Biochemist: The target is the Fur-regulated basic protein FbpA from Geobacillus: MMEGTKMGSLYRYFQKSEVEREMKRHNAIQQLRQMGINEFKGQRIDEFDYEELKWILAVERAKRDE

The starting binder is an antibody Fv: VH: QVQLVQSGAEVKKPGASVKVSCKASGYTFLIYAIHWVRQAPGQGLEWMGYISGFSGETNYHQNFKDRVTMTRDTSISTAYMELSRLRSDDTAVYYCARPIEKYTARGGFDPWGQGTTVTVSS VL: DIVMSQSPSSLSASVGDRVTITCKSSQSLYDIFKQKDALAWYQQKPGKSPKLLIYWASTLQSGVPDRFSGSGSGTDFTLTISSLQPEDFATYYCQQYNFGWTFGQGTKLEIK

Backbone model:
Amino acid sequence: MMEGTKMGSLYRYFQKSEVEREMKRHNAIQQLRQMGINEFKGQRIDEFDYEELKWILAVERAKRDE
Amino acid sequence: QVQLVQSGAEVKKPGASVKVSCKASGYTFLIYAIHWVRQAPGQGLEWMGYISGFSGETNYHQNFKDRVTMTRDTSISTAYMELSRLRSDDTAVYYCARPIEKYTARGGFDPWGQGTTVTVSS
Amino acid sequence: DIVMSQSPSSLSASVGDRVTITCKSSQSLYDIFKQKDALAWYQQKPGKSPKLLIYWASTLQSGVPDRFSGSGSGTDFTLTISSLQPEDFATYYCQQYNFGWTFGQGTKLEIK
């Protein structure tokens, strides 16, 4: 019982962490869309992973902060 | 253990719609996309689109954009593909498939569902 | 859409032969973020779902025998089976995922 409860909590914690990372990716997609950016180098922004999207956001924000 | 299980075969008349289900198990549904690919008899593979497990956002191939609707129900880890205004040339096996990698719609597909045969005839 | 062309369309070979199948894309598949080419290879047997063999051009999927290998870059890619086995009778597809998703037309491999 106690072992099963701890394993279930640990599993839910790791699943929550995965979901939070995916949420950040979708937030980044929405930020780019709000800037009117739907593609990057011929690929749709919803195809990229979060690390790639962070880089794209940084580039596009730098252009806007001139 | 990671698997996609699809609904059974369908026989439809031209003009009808079909909705195929794809139940995922063995992984966190919310962090992967589900893609749909079809294969007409004796033909190659044709990509139709995908749906995000997380947001439910879709990306449809232009050839299907006006007739396909992809949805998902996160509470039962199930994706759906509905194709409307069916024609005889929509007769095919319809597959769902998951990208191998987390947190992206890109990549090769593994696993694939077992396929759902849809036959459209008068 | 990117055009993906496979050759040959079909071939026959004997058990033990070295077999190569080529795939050519109309645009470079090189991904600057991943520093790899966005190309996969699949095997499909009659009545079965496709099975992933290779992704990112040369990465062997878990559980796939090491007689399968992928090579190439840019626009030209090759799937190699180093010693053909009877169970390798199938149709093989390449797939790009750098600009949407596009499959090659397939290569049917028949065992003599």
């Amino acid at each position: 019982m106690m072992e099963g409860t701890k394993m279930g909590s640990l599993y839910r914690y790791f699943q929550k962490s995965e979901v939070e990372r995916e949420m950040k990716r979708h937030n980044a997609i929405q930020q780019l869309r709000q800037m009117g950016i739907n593609e990057f180098k011929g690929q749709r922004i919803d195809e990229f992973d979060y690390e790639e999207l962070k880089w794209i956001l940084a580039v596009e924000r730098a252009k806007r902060d001139e | 253990q990671v698997q996609l299980v699809q609904s059974g075969a369908e026989v439809k008349k031209p003009g009808a719609s079909v909705k195929v289900s794809c139940k995922a198990s063995g992984y966190t549904f919310l962090i992967y996309a589900i893609h749909w690919v079809r294969q007409a008899p004796g033909q190659g593979l044709e990509w139709m689109g995908y749906i995000s497990g997380f947001s439910g956002e879709t990306n449809y191939h232009q050839n299907f954009k006006d007739r396909v609707t992809m949805t998902r129900d996160t509470s039962i880890s199930t994706a759906y593909m509905e194709l409307s205004r069916l024609r005889s040339d929509d007769t095919a096996v319809y597959y769902c498939a998951r990208p191998i990698e987390k947190y992206t719609a890109r990549g090769g597909f593994d696993p694939w569902g077992q396929g759902t045969t849809v036959t459209v005839s008068s | 859409d990117i055009v993906m062309s496979q050759s040959p369309s079909s071939l026959s070979a004997s058990v033990g032969d070295r077999v190569t199948i080529t795939c050519k894309s109309s645009q470079s598949l090189y991904d600057i973020f991943k520093q790899k080419d966005a190309l996969a290879w699949y095997q499909q047997k009659p009545g079965k779902s496709p099975k992933l063999l290779i992704y990112w051009a040369s990465t062997l999927q878990s559980g796939v025998p090491d007689r399968f290998s992928g090579s190439g870059s840019g626009t030209d890619f090759t799937l190699t089976i180093s010693s053909l086995q009877p169970e390798d009778f199938a149709t093989y597809y390449c797939q790009q995922y750098n600009f949407g998703w596009t499959f090659g037309q397939g290569t049917k491999l028949e065992i003599k």

Where do they meet?

Structural biologist: Numbering each chain sequentially, the heavy-chain loops lie along a target helix running through Q15 to R33. The light chain covers target F40 to Q43 and a patch including F48, E52, W55 and I56. Both chains converge around the acidic target pair D46 and E47. All structures and binding outcomes here are computed, not measured.

Biochemist: What does heavy-chain F54Y, in CDR-H2, do?

Structural biologist: Predicted affinity stays about the same. Tyrosine rests against target V19, E22, M23 and H26 just as phenylalanine does, and its hydroxyl adds no hydrogen bond to the target. The starting sequence remains the working design.

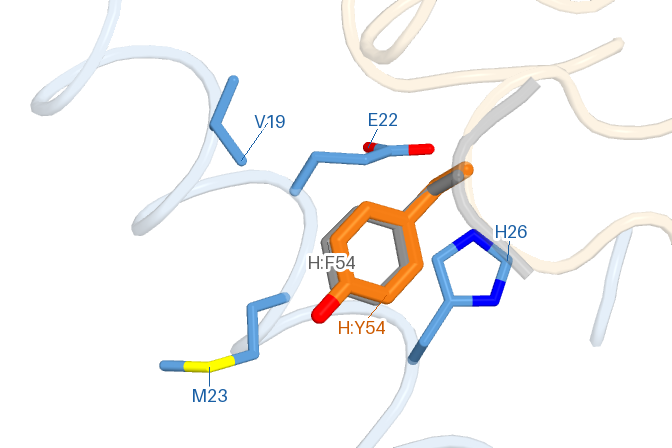
Heavy-chain F54Y beside target V19, E22, M23 and H26, with the old side chain gray, the new one orange and target residues blue. These views use one predicted model apiece and draw its polar contacts as dashes; only those that persist from model to model count as bonds in the text.

Biochemist: And heavy-chain L30F with N59Y?

Structural biologist: That pair is predicted to weaken binding greatly. Originally, L30 in CDR-H1 touches target V19, while N59 in CDR-H2 hydrogen-bonds to target R44. The larger rings might crowd these spots, but the design cannot be placed reliably on the target, and neither mutation can be singled out.

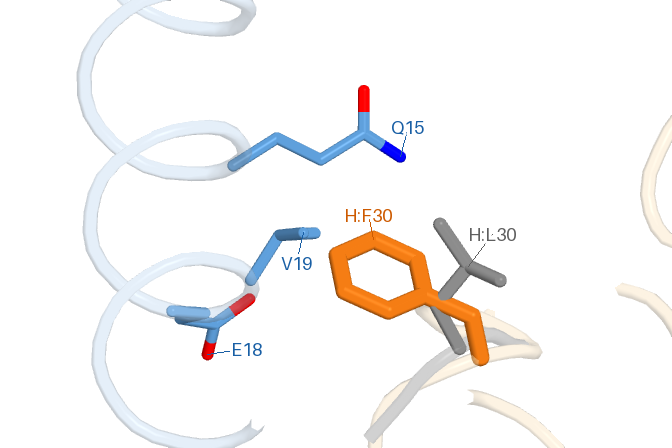
Heavy-chain L30F, overlaid on the earlier design's pose, near target Q15, E18 and V19.

Biochemist: How about heavy-chain Y103V with light-chain F33W?

Structural biologist: The modelled interaction gets much weaker. Y103 in CDR-H3 normally lies along target E18, R21 and E22, its backbone hydrogen-bonded to R25. F33 in CDR-L1 nestles among target F40, F48, E52, W55 and I56. Both broad contacts are altered at once, and without a dependable pose the cause stays unclear.

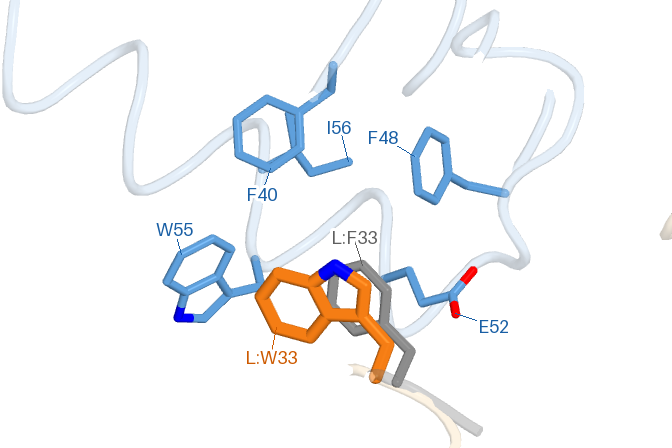
Light-chain F33W with target F40, F48, E52, W55 and I56.

Biochemist: What happens with heavy-chain T28I and Y103W?

Structural biologist: Predicted affinity decreases. T28 in CDR-H1 touches target Q15 and hydrogen-bonds to E18. Isoleucine has no hydroxyl to offer, and tryptophan needs more room against the helix than tyrosine. Either could matter, though the new geometry is too uncertain to tell.

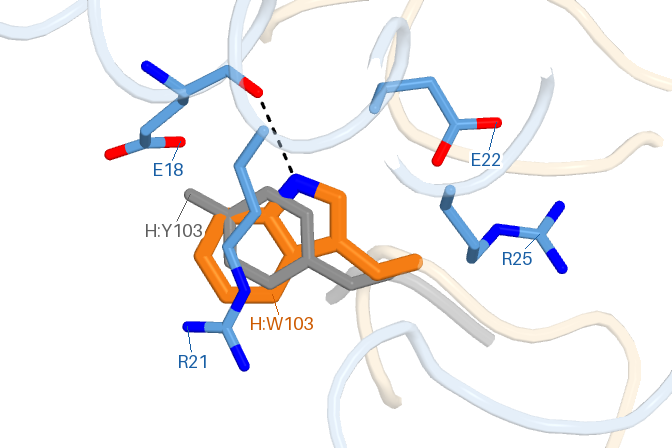
Heavy-chain Y103W with target E18, R21, E22 and R25.

Biochemist: And heavy-chain N59E with light-chain F33Y?

Structural biologist: This design is predicted to bind more weakly. Glutamate looks like a natural partner for target R44, but no trustworthy pose emerges to support a salt bridge. Tyrosine's hydroxyl may sit awkwardly in the largely hydrophobic patch around target F48, although the effects cannot be separated.

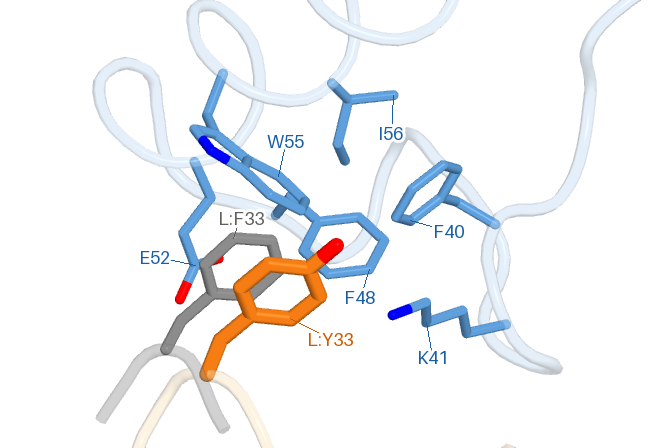
Light-chain F33Y with target F40, K41, F48, E52, W55 and I56.

Biochemist: What about heavy-chain T104Y with light-chain F33R?

Structural biologist: Predicted binding hardly changes. Tyrosine leans on target E47, replacing threonine's hydrogen bond to that residue's backbone. Arginine gives up the hydrophobic patch and only grazes target E51 and E52. The contacts don't explain why these losses are tolerated; perhaps a positive charge suits the acidic surroundings, or one mutation offsets the other.

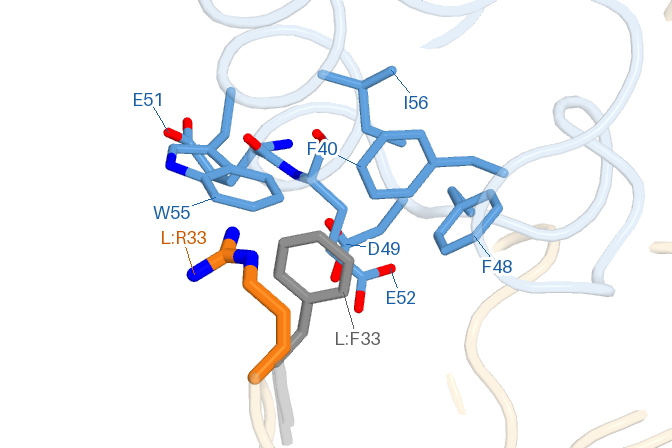
Light-chain F33R with target F40, F48, D49, E51, E52, W55 and I56.

Biochemist: What does heavy-chain Y103G do alone?

Structural biologist: It leaves predicted affinity roughly level. The ring's contacts with target E18, R21 and E22 vanish, but the backbone hydrogen bond to R25 survives. The ring therefore seems dispensable, so the valine and tryptophan designs may suffer from awkward shapes or from their partner mutations. The working design is still the starting one.

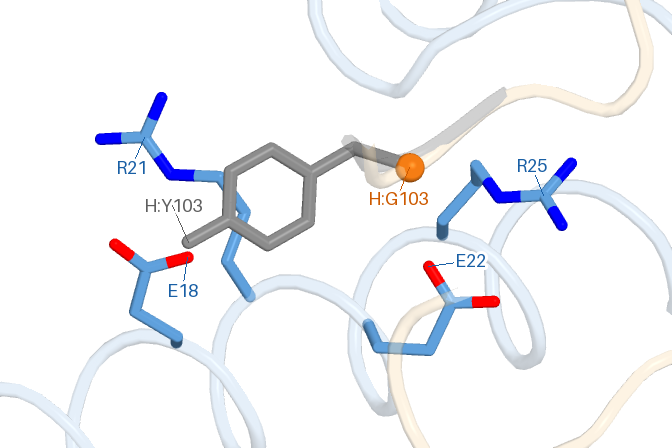
Heavy-chain Y103G with target E18, R21, E22 and R25.

Biochemist: And light-chain N98Y, in CDR-L3?

Structural biologist: The modelled interaction is about as strong as before. N98 hydrogen-bonds through its backbone to target Q43, whereas tyrosine merely brushes K41 and Q43. The added bulk finds no snug surface, and the mutation is not kept.

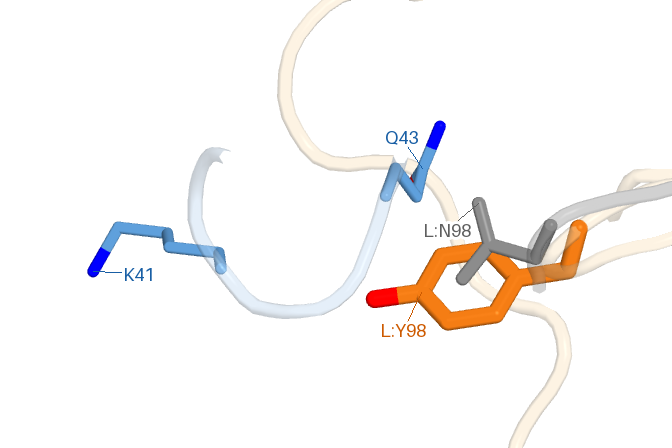
Light-chain N98Y with target K41 and Q43.

Biochemist: In the same loop, what about light-chain W101R?

Structural biologist: It is predicted to strengthen binding greatly. Tryptophan sits against target E47 without balancing its charge, while arginine forms a salt bridge with it. That charge pairing is the likely reason for the gain. Heavy-chain Y50 also settles against target E47, although heavy-chain S52 loses its hydrogen bond to target H26. W101R enters the working design.

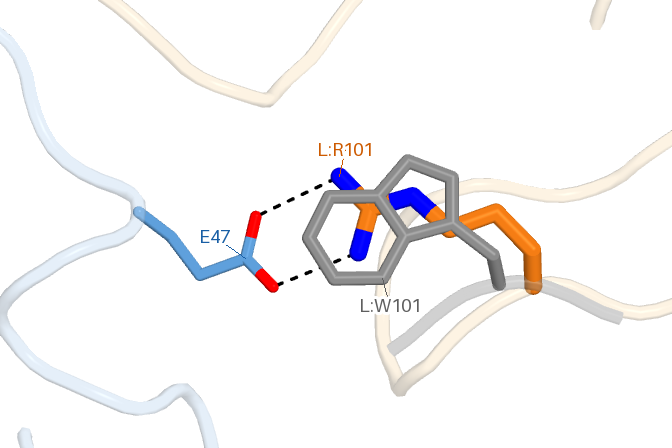
Light-chain W101R with target E47.

Biochemist: On that background, what does heavy-chain L30M do?

Structural biologist: Predicted affinity is essentially unchanged. Leucine rests on target V19, and the more flexible methionine only skims V19 and E22. Loosening this contact appears to cost little, but leucine stays.

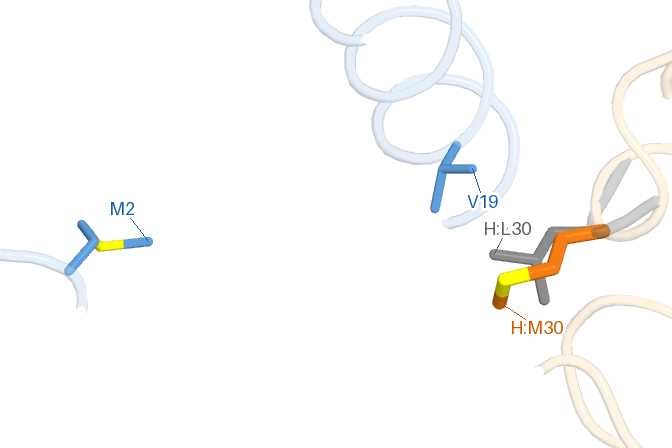
Heavy-chain L30M with target M2 and V19.

Biochemist: And light-chain I32L, in CDR-L1?

Structural biologist: There is no appreciable change in predicted binding. Isoleucine touches target K41, while its differently branched isomer makes no lasting target contact. That suggests the contact contributes little, and the working design stays as it is.

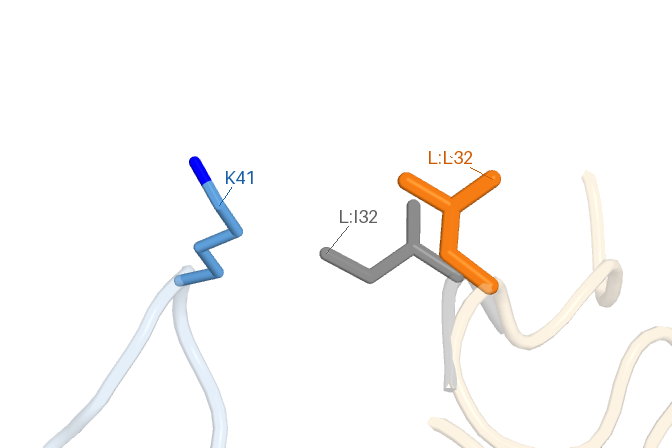
Light-chain I32L with target K41.

Biochemist: How does heavy-chain S55Q with light-chain F33H fare?

Structural biologist: The modelled interaction gets weaker. Glutamine in CDR-H2 gains a hydrogen bond to target H26, which serine scarcely reaches. However, the smaller, more polar histidine keeps only target E52 and W55, losing F40, F48 and I56. Light-chain K34 also loses its salt bridge to target E52. The light-chain losses plausibly outweigh the new bond, though neither mutation is seen alone.

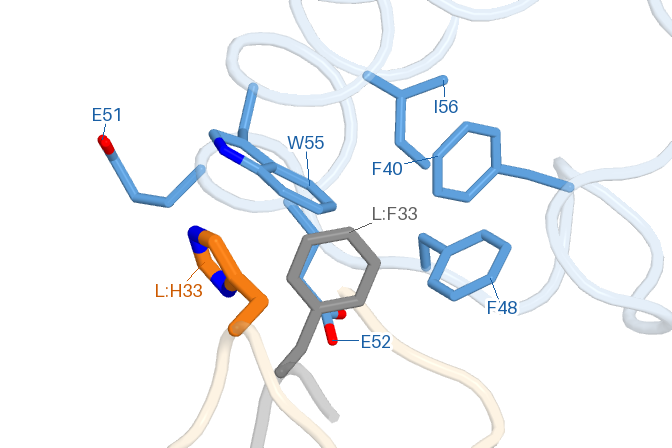
Light-chain F33H with target F40, F48, E51, E52, W55 and I56.

Biochemist: What about heavy-chain A33Y, in CDR-H1?

Structural biologist: Predicted affinity increases. Alanine makes no consistent target contact, but tyrosine lies against target R25 and hydrogen-bonds both to it and to the backbone of D46. A ring tipped with a hydroxyl seems to fill unused space, linking the helix to the acidic stretch. Heavy-chain Y50 also comes to rest against target D46. A33Y joins light-chain W101R in the working design.

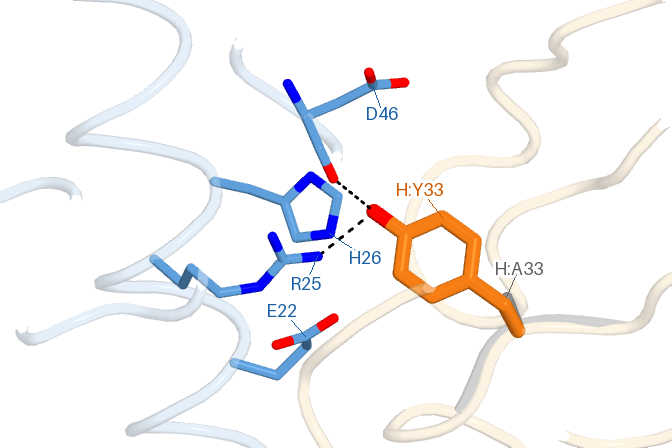
Heavy-chain A33Y with target E22, R25, H26 and D46.

Biochemist: And heavy-chain Y33E with K102H?

Structural biologist: That design is predicted to bind far more weakly. Glutamate loses tyrosine's interactions and only just reaches target D46, a like charge. In CDR-H3, histidine loses lysine's salt bridge to target E18, and heavy-chain Y50 sheds contacts with target D46 and E47. Both mutations make the binder less positive beside acidic residues, so both may contribute. Neither is kept.

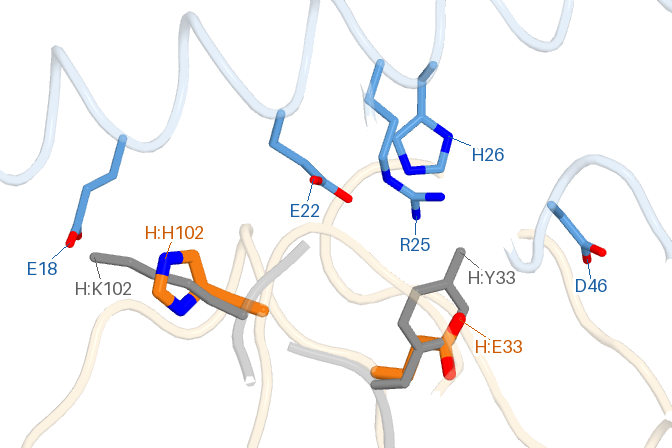
Heavy-chain Y33E and K102H with target E18, E22, R25, H26 and D46.

Biochemist: What does light-chain N98F do?

Structural biologist: Predicted binding holds about steady. In the working design, asparagine hydrogen-bonds to target Q43 through both backbone and side chain. Phenylalanine exchanges those bonds for close contact with target G42 and Q43, apparently an even trade, and is not carried forward.

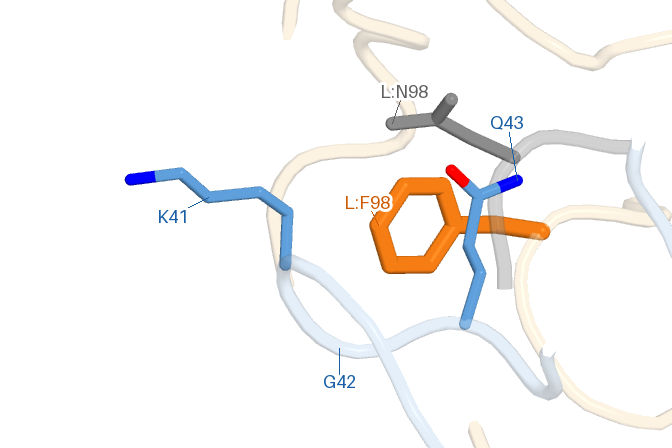
Light-chain N98F with target K41, G42 and Q43.

Biochemist: And heavy-chain A105P with light-chain N98L?

Structural biologist: Together they are predicted to strengthen binding, and both are kept. Alanine in CDR-H3 hardly reaches target E47, whereas proline fits against D46 and E47 and may stiffen the loop. Leucine retains the backbone hydrogen bond to target Q43 but loses the side-chain one. Nearby, heavy-chain R106 gains contact with target F48, while light-chain K34 loses its salt bridge to target E52. Proline's fit is a tempting explanation, but the gain can only be assigned to the pair.

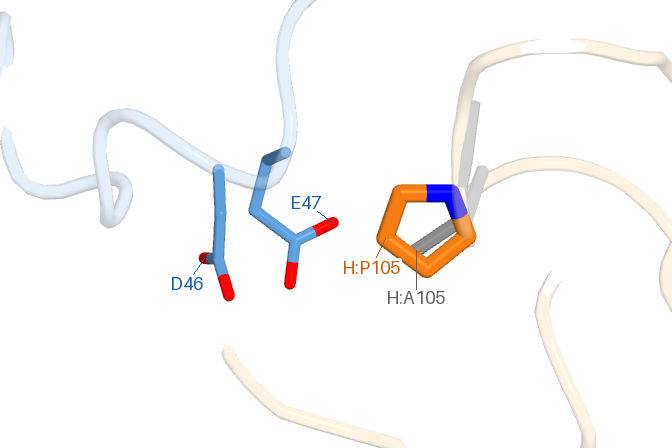
Heavy-chain A105P with target D46 and E47.

Biochemist: Which design comes out best overall?

Structural biologist: The one with heavy-chain A33Y and A105P and light-chain N98L and W101R. Its interface is modelled with confidence, and it is predicted to bind far more tightly than the start: VH: QVQLVQSGAEVKKPGASVKVSCKASGYTFLIYYIHWVRQAPGQGLEWMGYISGFSGETNYHQNFKDRVTMTRDTSISTAYMELSRLRSDDTAVYYCARPIEKYTPRGGFDPWGQGTTVTVSS VL: DIVMSQSPSSLSASVGDRVTITCKSSQSLYDIFKQKDALAWYQQKPGKSPKLLIYWASTLQSGVPDRFSGSGSGTDFTLTISSLQPEDFATYYCQQYLFGRTFGQGTKLEIK

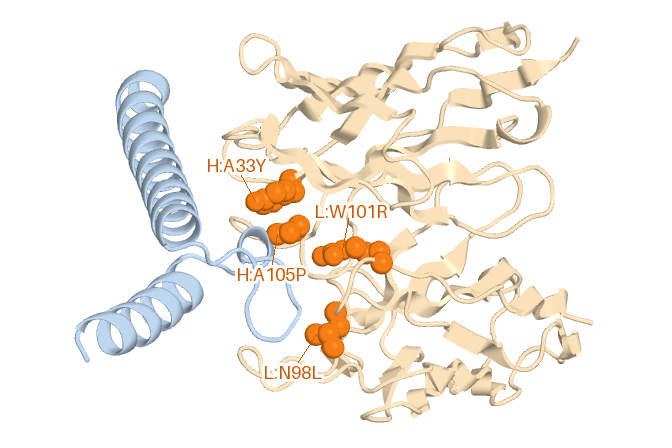
The whole final complex, target pale blue and binder pale orange, with side chains that differ from the start as orange spheres.

Biochemist: So what does this target want from a binder?

Structural biologist: The predictions favor matching charge and shape around target D46 and E47. The clearest preferences are arginine at light-chain 101, pairing with target E47, and tyrosine at heavy-chain 33, spanning target R25 and D46. Heavy-chain proline 105 and light-chain leucine 98 are favored together.

Around that core, the best model keeps heavy-chain Y50 on the acidic pair, heavy-chain F54 against the helix, and salt bridges from heavy-chain K102, R106 and E57 to target E18, E52 and R33, respectively. Light-chain F33 covers the hydrophobic patch, and no design replacing it improves predicted binding, though one with arginine breaks even.

Single mutations at heavy-chain 30, 54 and 103 and light-chain 32 and 98 change little. The warnings all come from paired mutations: the predictions disfavor enlarging heavy-chain 30 and 59 together, combining heavy-chain T28I with Y103W, the designs with other rings at light-chain 33, and making heavy-chain 33 acidic while removing the lysine at heavy-chain 102.